The target is the bacterial medium/long-chain acyl-CoA thioesterase YigI.

Target sequence: MSLDFGAVIPFIHHLGMTLERFQDGESTLHFPVQPIHFNSHGVTHGGALMTMMDVTLATAARSANLGWGVVTIEMKTSFVRPATATAGRPLVSHGKLLHRTRSMAFVEGSVYDADGQLCAHATGTFKYVPPAEPQGGQPGRLSTD

Starting minibinder sequence: SNLSARERELIQQLARILKIVLEDYDNEEDFEELKEILTQFQENHGLNIYSQELLDQFSEKERKIVEKVLADIKAEENR

All structures and binding outcomes described here were predicted by computation, and none was measured in an experiment.

The first variant put valine in place of Phe41, in the binder's second helix. It underperformed the starting design in silico. Phe41 had only grazed the target's Phe106, yet with valine the binder could not be placed reliably on the target. So light a contact does not readily explain the loss, though the ring may also have supported the binder's own fold. Phe41 was kept.

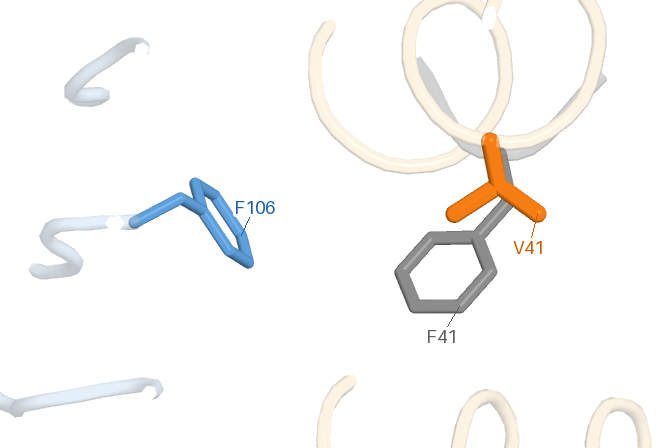
Valine in place of binder Phe41 near target Phe106, with the old side chain in gray, the new one in orange and the target in blue. Throughout, dashed lines are the polar contacts of just the one model drawn; a bond that most other predictions lack is treated as absent in the text.

Threonine in place of Glu33, also in helix 2, brought a large predicted loss. The glutamate had gripped a target loop, hydrogen bonding to Thr101 and Ser103, including the Ser103 backbone, and forming a salt bridge with Arg102. The variant had no dependable binding geometry. Threonine is shorter and uncharged, so it probably could not maintain this network. The starting design remained the running best.

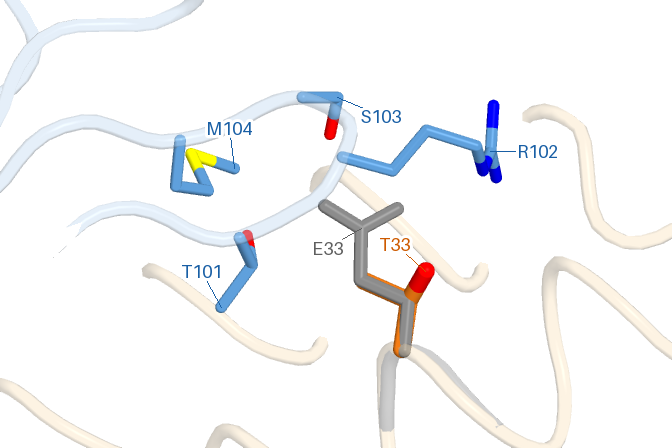
Threonine in place of binder Glu33, overlaid on the earlier design's pose beside target Thr101, Arg102, Ser103 and Met104.

Two substitutions in helix 1 came together: alanine in place of Ile17 and valine in place of Ile20. Predicted affinity increased greatly. Ile17 had rested on target Thr125, whereas Ala17 lay against Phe106. Val20 kept the isoleucine's contacts with target Ile73, Met104 and Lys127. Elsewhere, binder Gln13 moved its hydrogen bond from target Glu74 to Thr125, binder Arg16 met Glu74, and binder Gln40 gained a hydrogen bond to target His99, while binder Glu29 left target Arg102.

Smaller side chains may have let the helix settle better against the target's strands, although neither substitution can be credited alone. Both were carried forward.

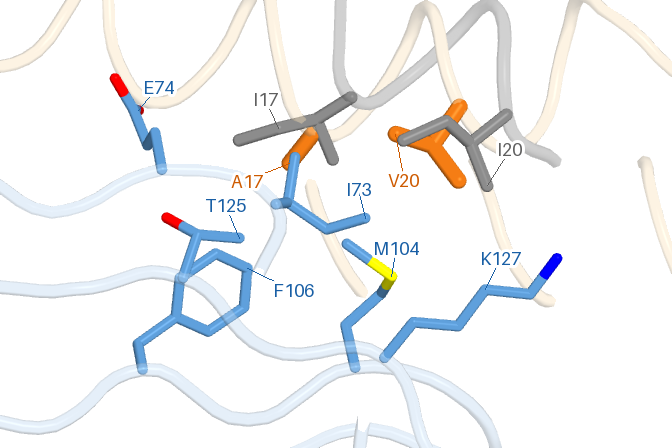
Alanine and valine in place of binder Ile17 and Ile20, with target Ile73, Met104, Phe106, Thr125 and Lys127.

Arginine in place of Gln13, in helix 1, left predicted affinity about the same. The hydrogen bond to target Thr125 gave way to glancing contacts with Glu74 and Thr123, and binder Asn44 replaced Gln40 as a hydrogen-bond partner of target His99. The Thr125 bond therefore seemed dispensable, or else its loss was offset. Gln13 stayed.

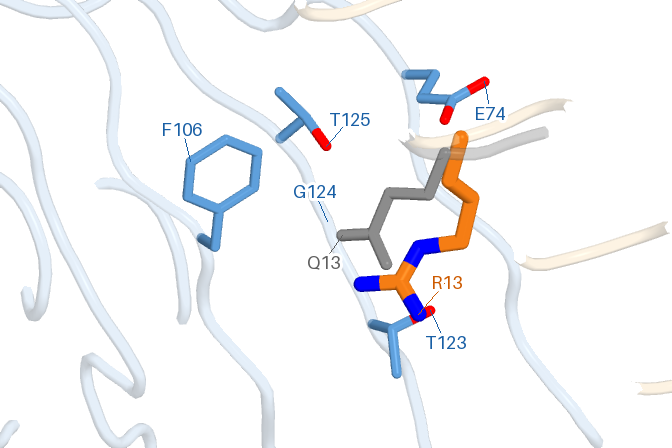
Arginine in place of binder Gln13, near target Glu74, Thr123 and Thr125.

A variant with valine in place of Ile37 and tyrosine in place of Phe41, both in helix 2, underperformed the running best by a wide margin in silico. Ile37 had leaned on target Thr101, but valine only skimmed Thr101 and Met104. Phe41 by now sat against target His99 and Phe106, whereas tyrosine hardly reached Phe106. The hydrogen bonds from binder Gln13 and Gln40 disappeared too. A shorter aliphatic side chain and an added polar hydroxyl could each have loosened the fit, and neither was retained.

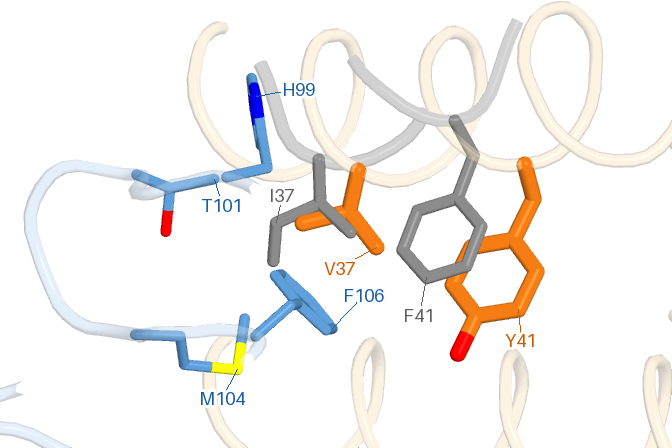
Valine and tyrosine in place of binder Ile37 and Phe41, with target His99, Thr101, Met104 and Phe106.

Tyrosine in place of Arg16 in helix 1, paired with methionine in place of Asn44 in helix 2, gave a predicted loss. Tyrosine still touched target Glu74 but lacked the charge for the salt bridge that arginine made in this comparison. Position 44 shifted from target His99 to Leu98, while binder Glu36 picked up a hydrogen bond to His99. Either the missing charge or the rearrangement around His99 could have been responsible. The running best was unchanged.

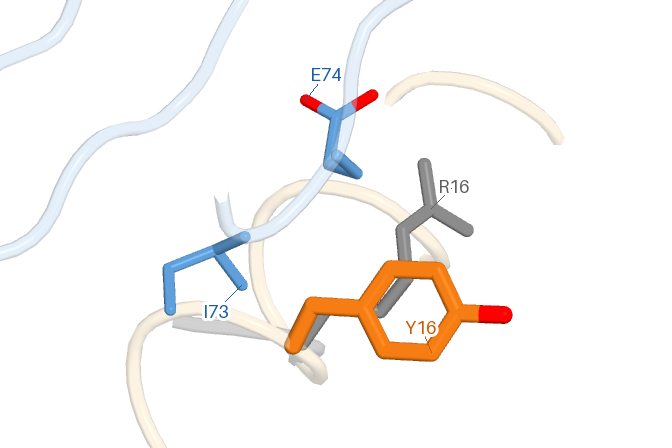
Tyrosine in place of binder Arg16, beside target Ile73 and Glu74.

With serine in place of Glu36, in helix 2, the binder outperformed the running best in silico. Both residues lay against target Thr101, so the contacts do not explain the gain. One possibility is that a small, neutral side chain made the same contact without the cost of confining a long, charged one. Ser36 was carried forward.

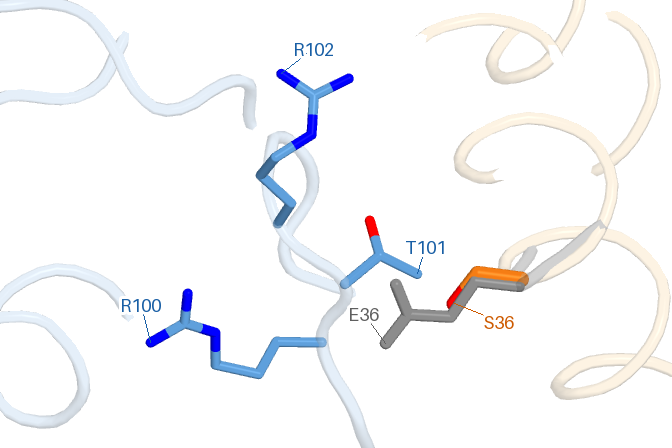
Serine in place of binder Glu36, next to target Arg100, Thr101 and Arg102.

Threonine in place of Ala17 decreased predicted affinity. It preserved the contact with target Phe106 and added Met104, but packing was lost elsewhere: binder Glu9 against target Lys76, binder Arg16 against target Glu74, and binder Phe41 against target His99. Threonine, like the original isoleucine, branches close to the backbone and may have propped helix 1 away from the strands. Alanine was kept.

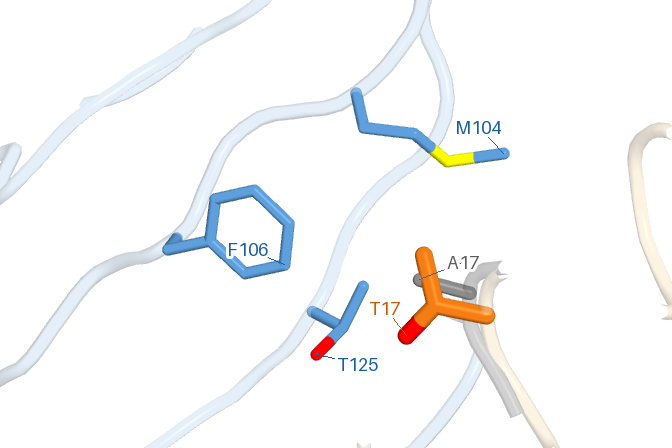
Threonine in place of binder Ala17, facing target Met104, Phe106 and Thr125.

Glutamate in place of Gln13, together with leucine in place of Glu33, produced a large predicted loss. In the running best, Gln13 hydrogen bonded to target Thr125, and Glu33 to target Thr101, Ser103 and the backbone of Arg102 and Ser103. No convincing complex emerged for the variant. A leucine side chain cannot form hydrogen bonds, and the earlier threonine result makes position 33 a plausible cause. However, a new negative charge near target Glu74 may also have hurt. Both substitutions were dropped.

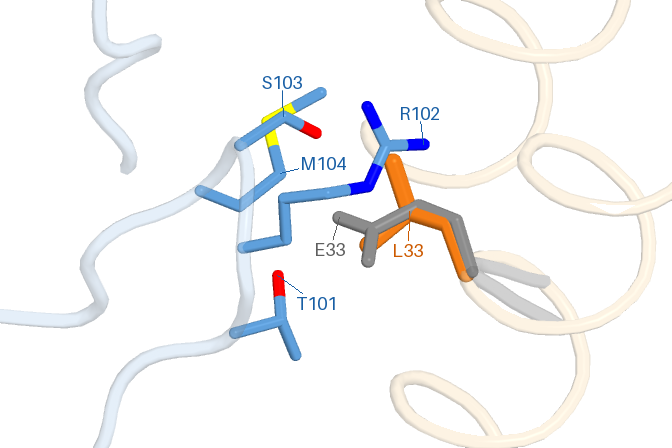
Leucine in place of binder Glu33, superimposed on the earlier design's pose with target Thr101, Arg102, Ser103 and Met104.

Alanine went in place of both Glu9, in helix 1, and Asp30, in helix 2. Predicted affinity decreased sharply. Glu9 had formed a salt bridge with target Lys76, and Asp30 with target Arg102, and without these carboxylates the binder's position became uncertain. The charge pairs may have helped orient the helices, although the double substitution could not show which mattered more. Both acidic residues stayed.

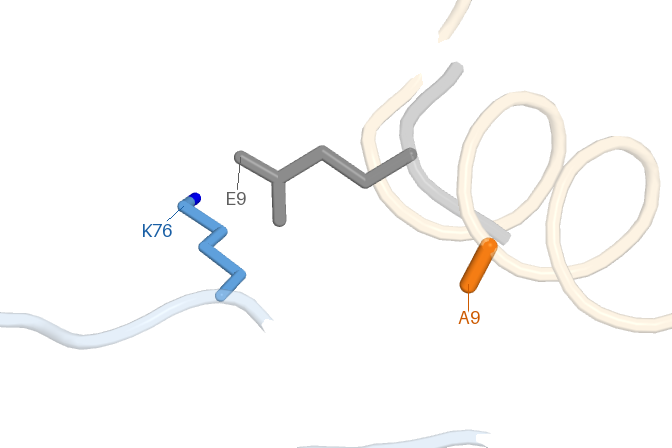
Alanine in place of binder Glu9, overlaid on the earlier design's pose near target Lys76.

Tyrosine in place of His45, in helix 2, yielded a predicted gain. The histidine had hydrogen bonded to target His99. Tyrosine did so too, and also pressed against that residue. Its larger ring probably added surface contact while preserving the polar interaction. This variant became the running best.

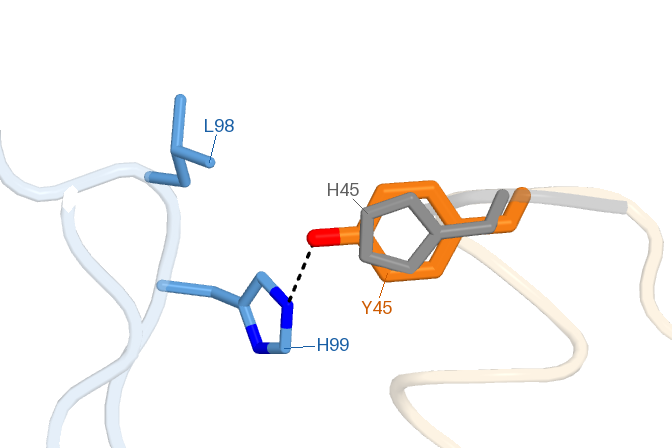
Tyrosine in place of binder His45, beside target Leu98 and His99.

Glutamine in place of Tyr45 underperformed badly in silico. It still touched target His99 but made no hydrogen bond to it. Binder Gln40 also lost its bonds to His99 and the backbone of target Arg100, and binder Asp30 lost its salt bridge with target Arg102. A flexible amide apparently could not hold helix 2 as the polar rings of histidine and tyrosine had. Tyr45 was retained.

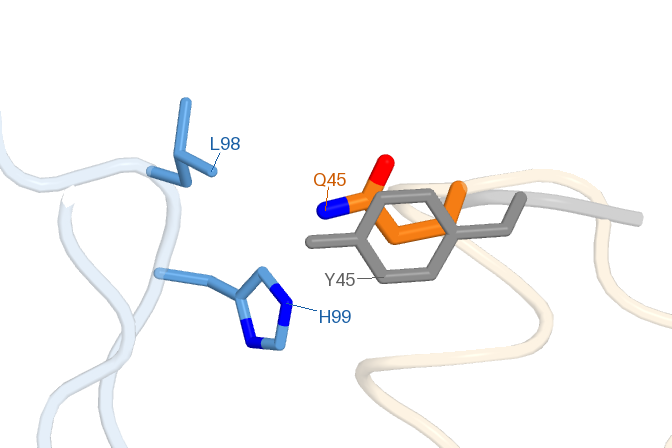
Glutamine in place of binder Tyr45, beside target Leu98 and His99.

Arginine in place of Gln13 was tried again, now alongside Ser36 and Tyr45, and it roughly matched the running best in silico. The arginine rested on target Thr123 instead of hydrogen bonding to Thr125. This edge of the interface seemed to accept either long, polar side chain, and glutamine remained.

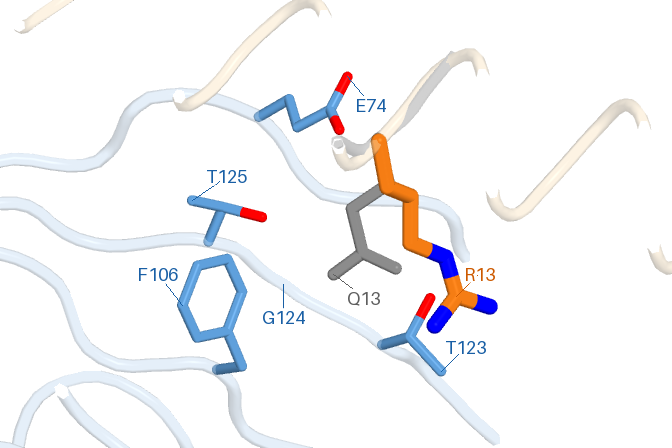
Arginine in place of binder Gln13, with target Glu74, Phe106, Thr123 and Thr125.

Combining alanine in place of Val20 with glutamate in place of Ser36 led to a predicted loss. Valine had spanned target Ile73, Met104 and Lys127. Alanine packed only against Met104, although its backbone hydrogen bonded to Lys127. Position 36 still met target Thr101, but among other shifts, binder Glu33 lost its bond to the backbone of target Arg102 and binder Asn44 left target His99. Because Glu36 reversed an earlier gain, the loss cannot be assigned to the thinner packing at position 20 alone. Neither substitution was kept.

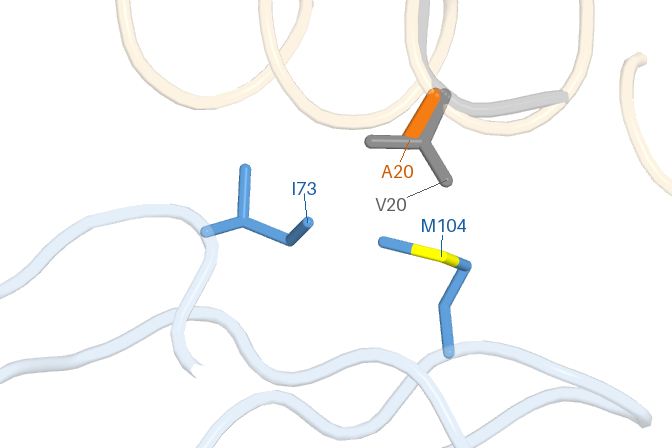
Alanine in place of binder Val20 near target Ile73 and Met104, with the old binder overlaid on the new pose.

When glutamate in place of Ser36 was paired with methionine in place of Asn44, predicted affinity decreased steeply. Glu36 added a hydrogen bond to target His99 while staying on Thr101, and Met44 reached target Leu98 as well as His99. Meanwhile binder Ile37 moved from target Thr101 to Phe106, binder Gln40 lost its bond to the target Arg100 backbone, and binder Phe41 came away from His99. The longer side chains may have gained their contacts by displacing their neighbours. The running best stood.

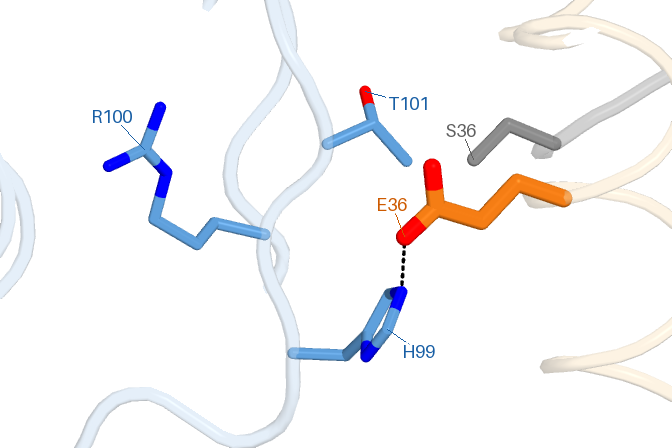
Glutamate in place of binder Ser36, near target His99, Arg100 and Thr101.

Arginine in place of Glu9 made little difference to predicted affinity. Reversing the charge removed the salt bridge with target Lys76, but arginine formed one with target Glu74, lay along Lys76 and hydrogen bonded to target Thr123. With opposite charges side by side on this strand, one pairing probably compensated for the other. Glu9 was kept.

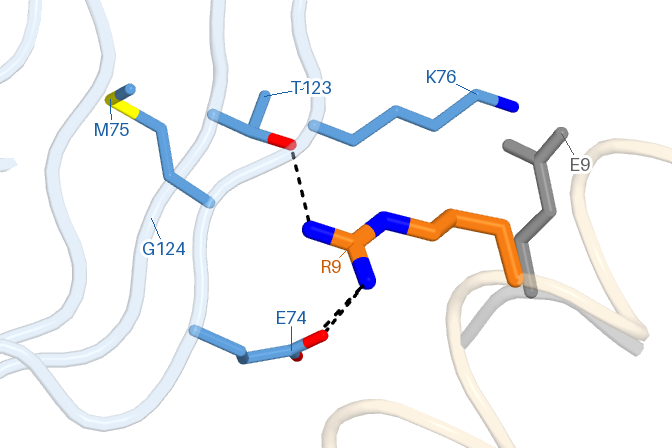
Arginine in place of binder Glu9, with target Glu74, Lys76 and Thr123.

Leucine in place of Asn44 caused a large predicted loss. Both side chains lay against target His99, and binder Arg16 even gained a salt bridge with target Glu74, so the contacts leave the result unexplained. Both variants containing Met44 had also fared poorly, which is consistent with a preference for a compact, polar residue here. Asn44 stayed.

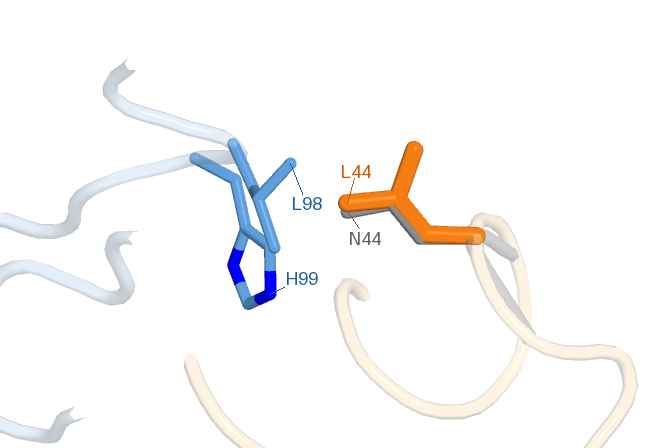
Leucine in place of binder Asn44 beside target Leu98 and His99, with the old binder superimposed on the new pose.

The best design overall carried alanine in place of Ile17, valine in place of Ile20, serine in place of Glu36 and tyrosine in place of His45. It far outperformed the starting design in silico, and its interface was predicted with confidence.

Final sequence: SNLSARERELIQQLARALKVVLEDYDNEEDFEELKSILTQFQENYGLNIYSQELLDQFSEKERKIVEKVLADIKAEENR

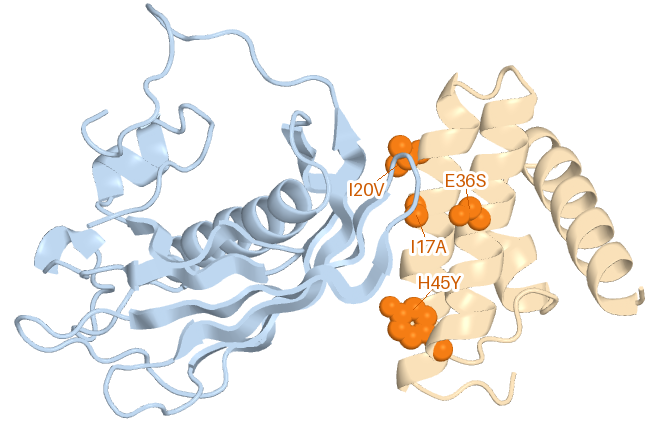
The whole final complex, with the target in pale blue, the binder in pale orange and the side chains that differ from the start as orange spheres.

Against YigI, the predictions favored small nonpolar side chains where binder helix 1 crossed the target's strands: alanine at 17 over Phe106, and valine at 20 against Ile73, Met104 and Lys127. They also favored acidic residues facing the target loop from Thr101 to Ser103, above all binder Glu33, with Asp30 pairing with target Arg102. Around target Thr101, serine at 36 and isoleucine at 37 were preferred. Target His99 was best surrounded by binder Gln40, Phe41, Asn44 and Tyr45, a mixture of amides and aromatic rings. Binder positions 9 and 13 were more forgiving, as each accepted arginine.

The predictions argued against threonine at binder position 17, giving up the glutamate at 33, removing the ring at 41 or 45, placing a hydrophobic residue at 44, and stripping the charges from 9 and 30 together.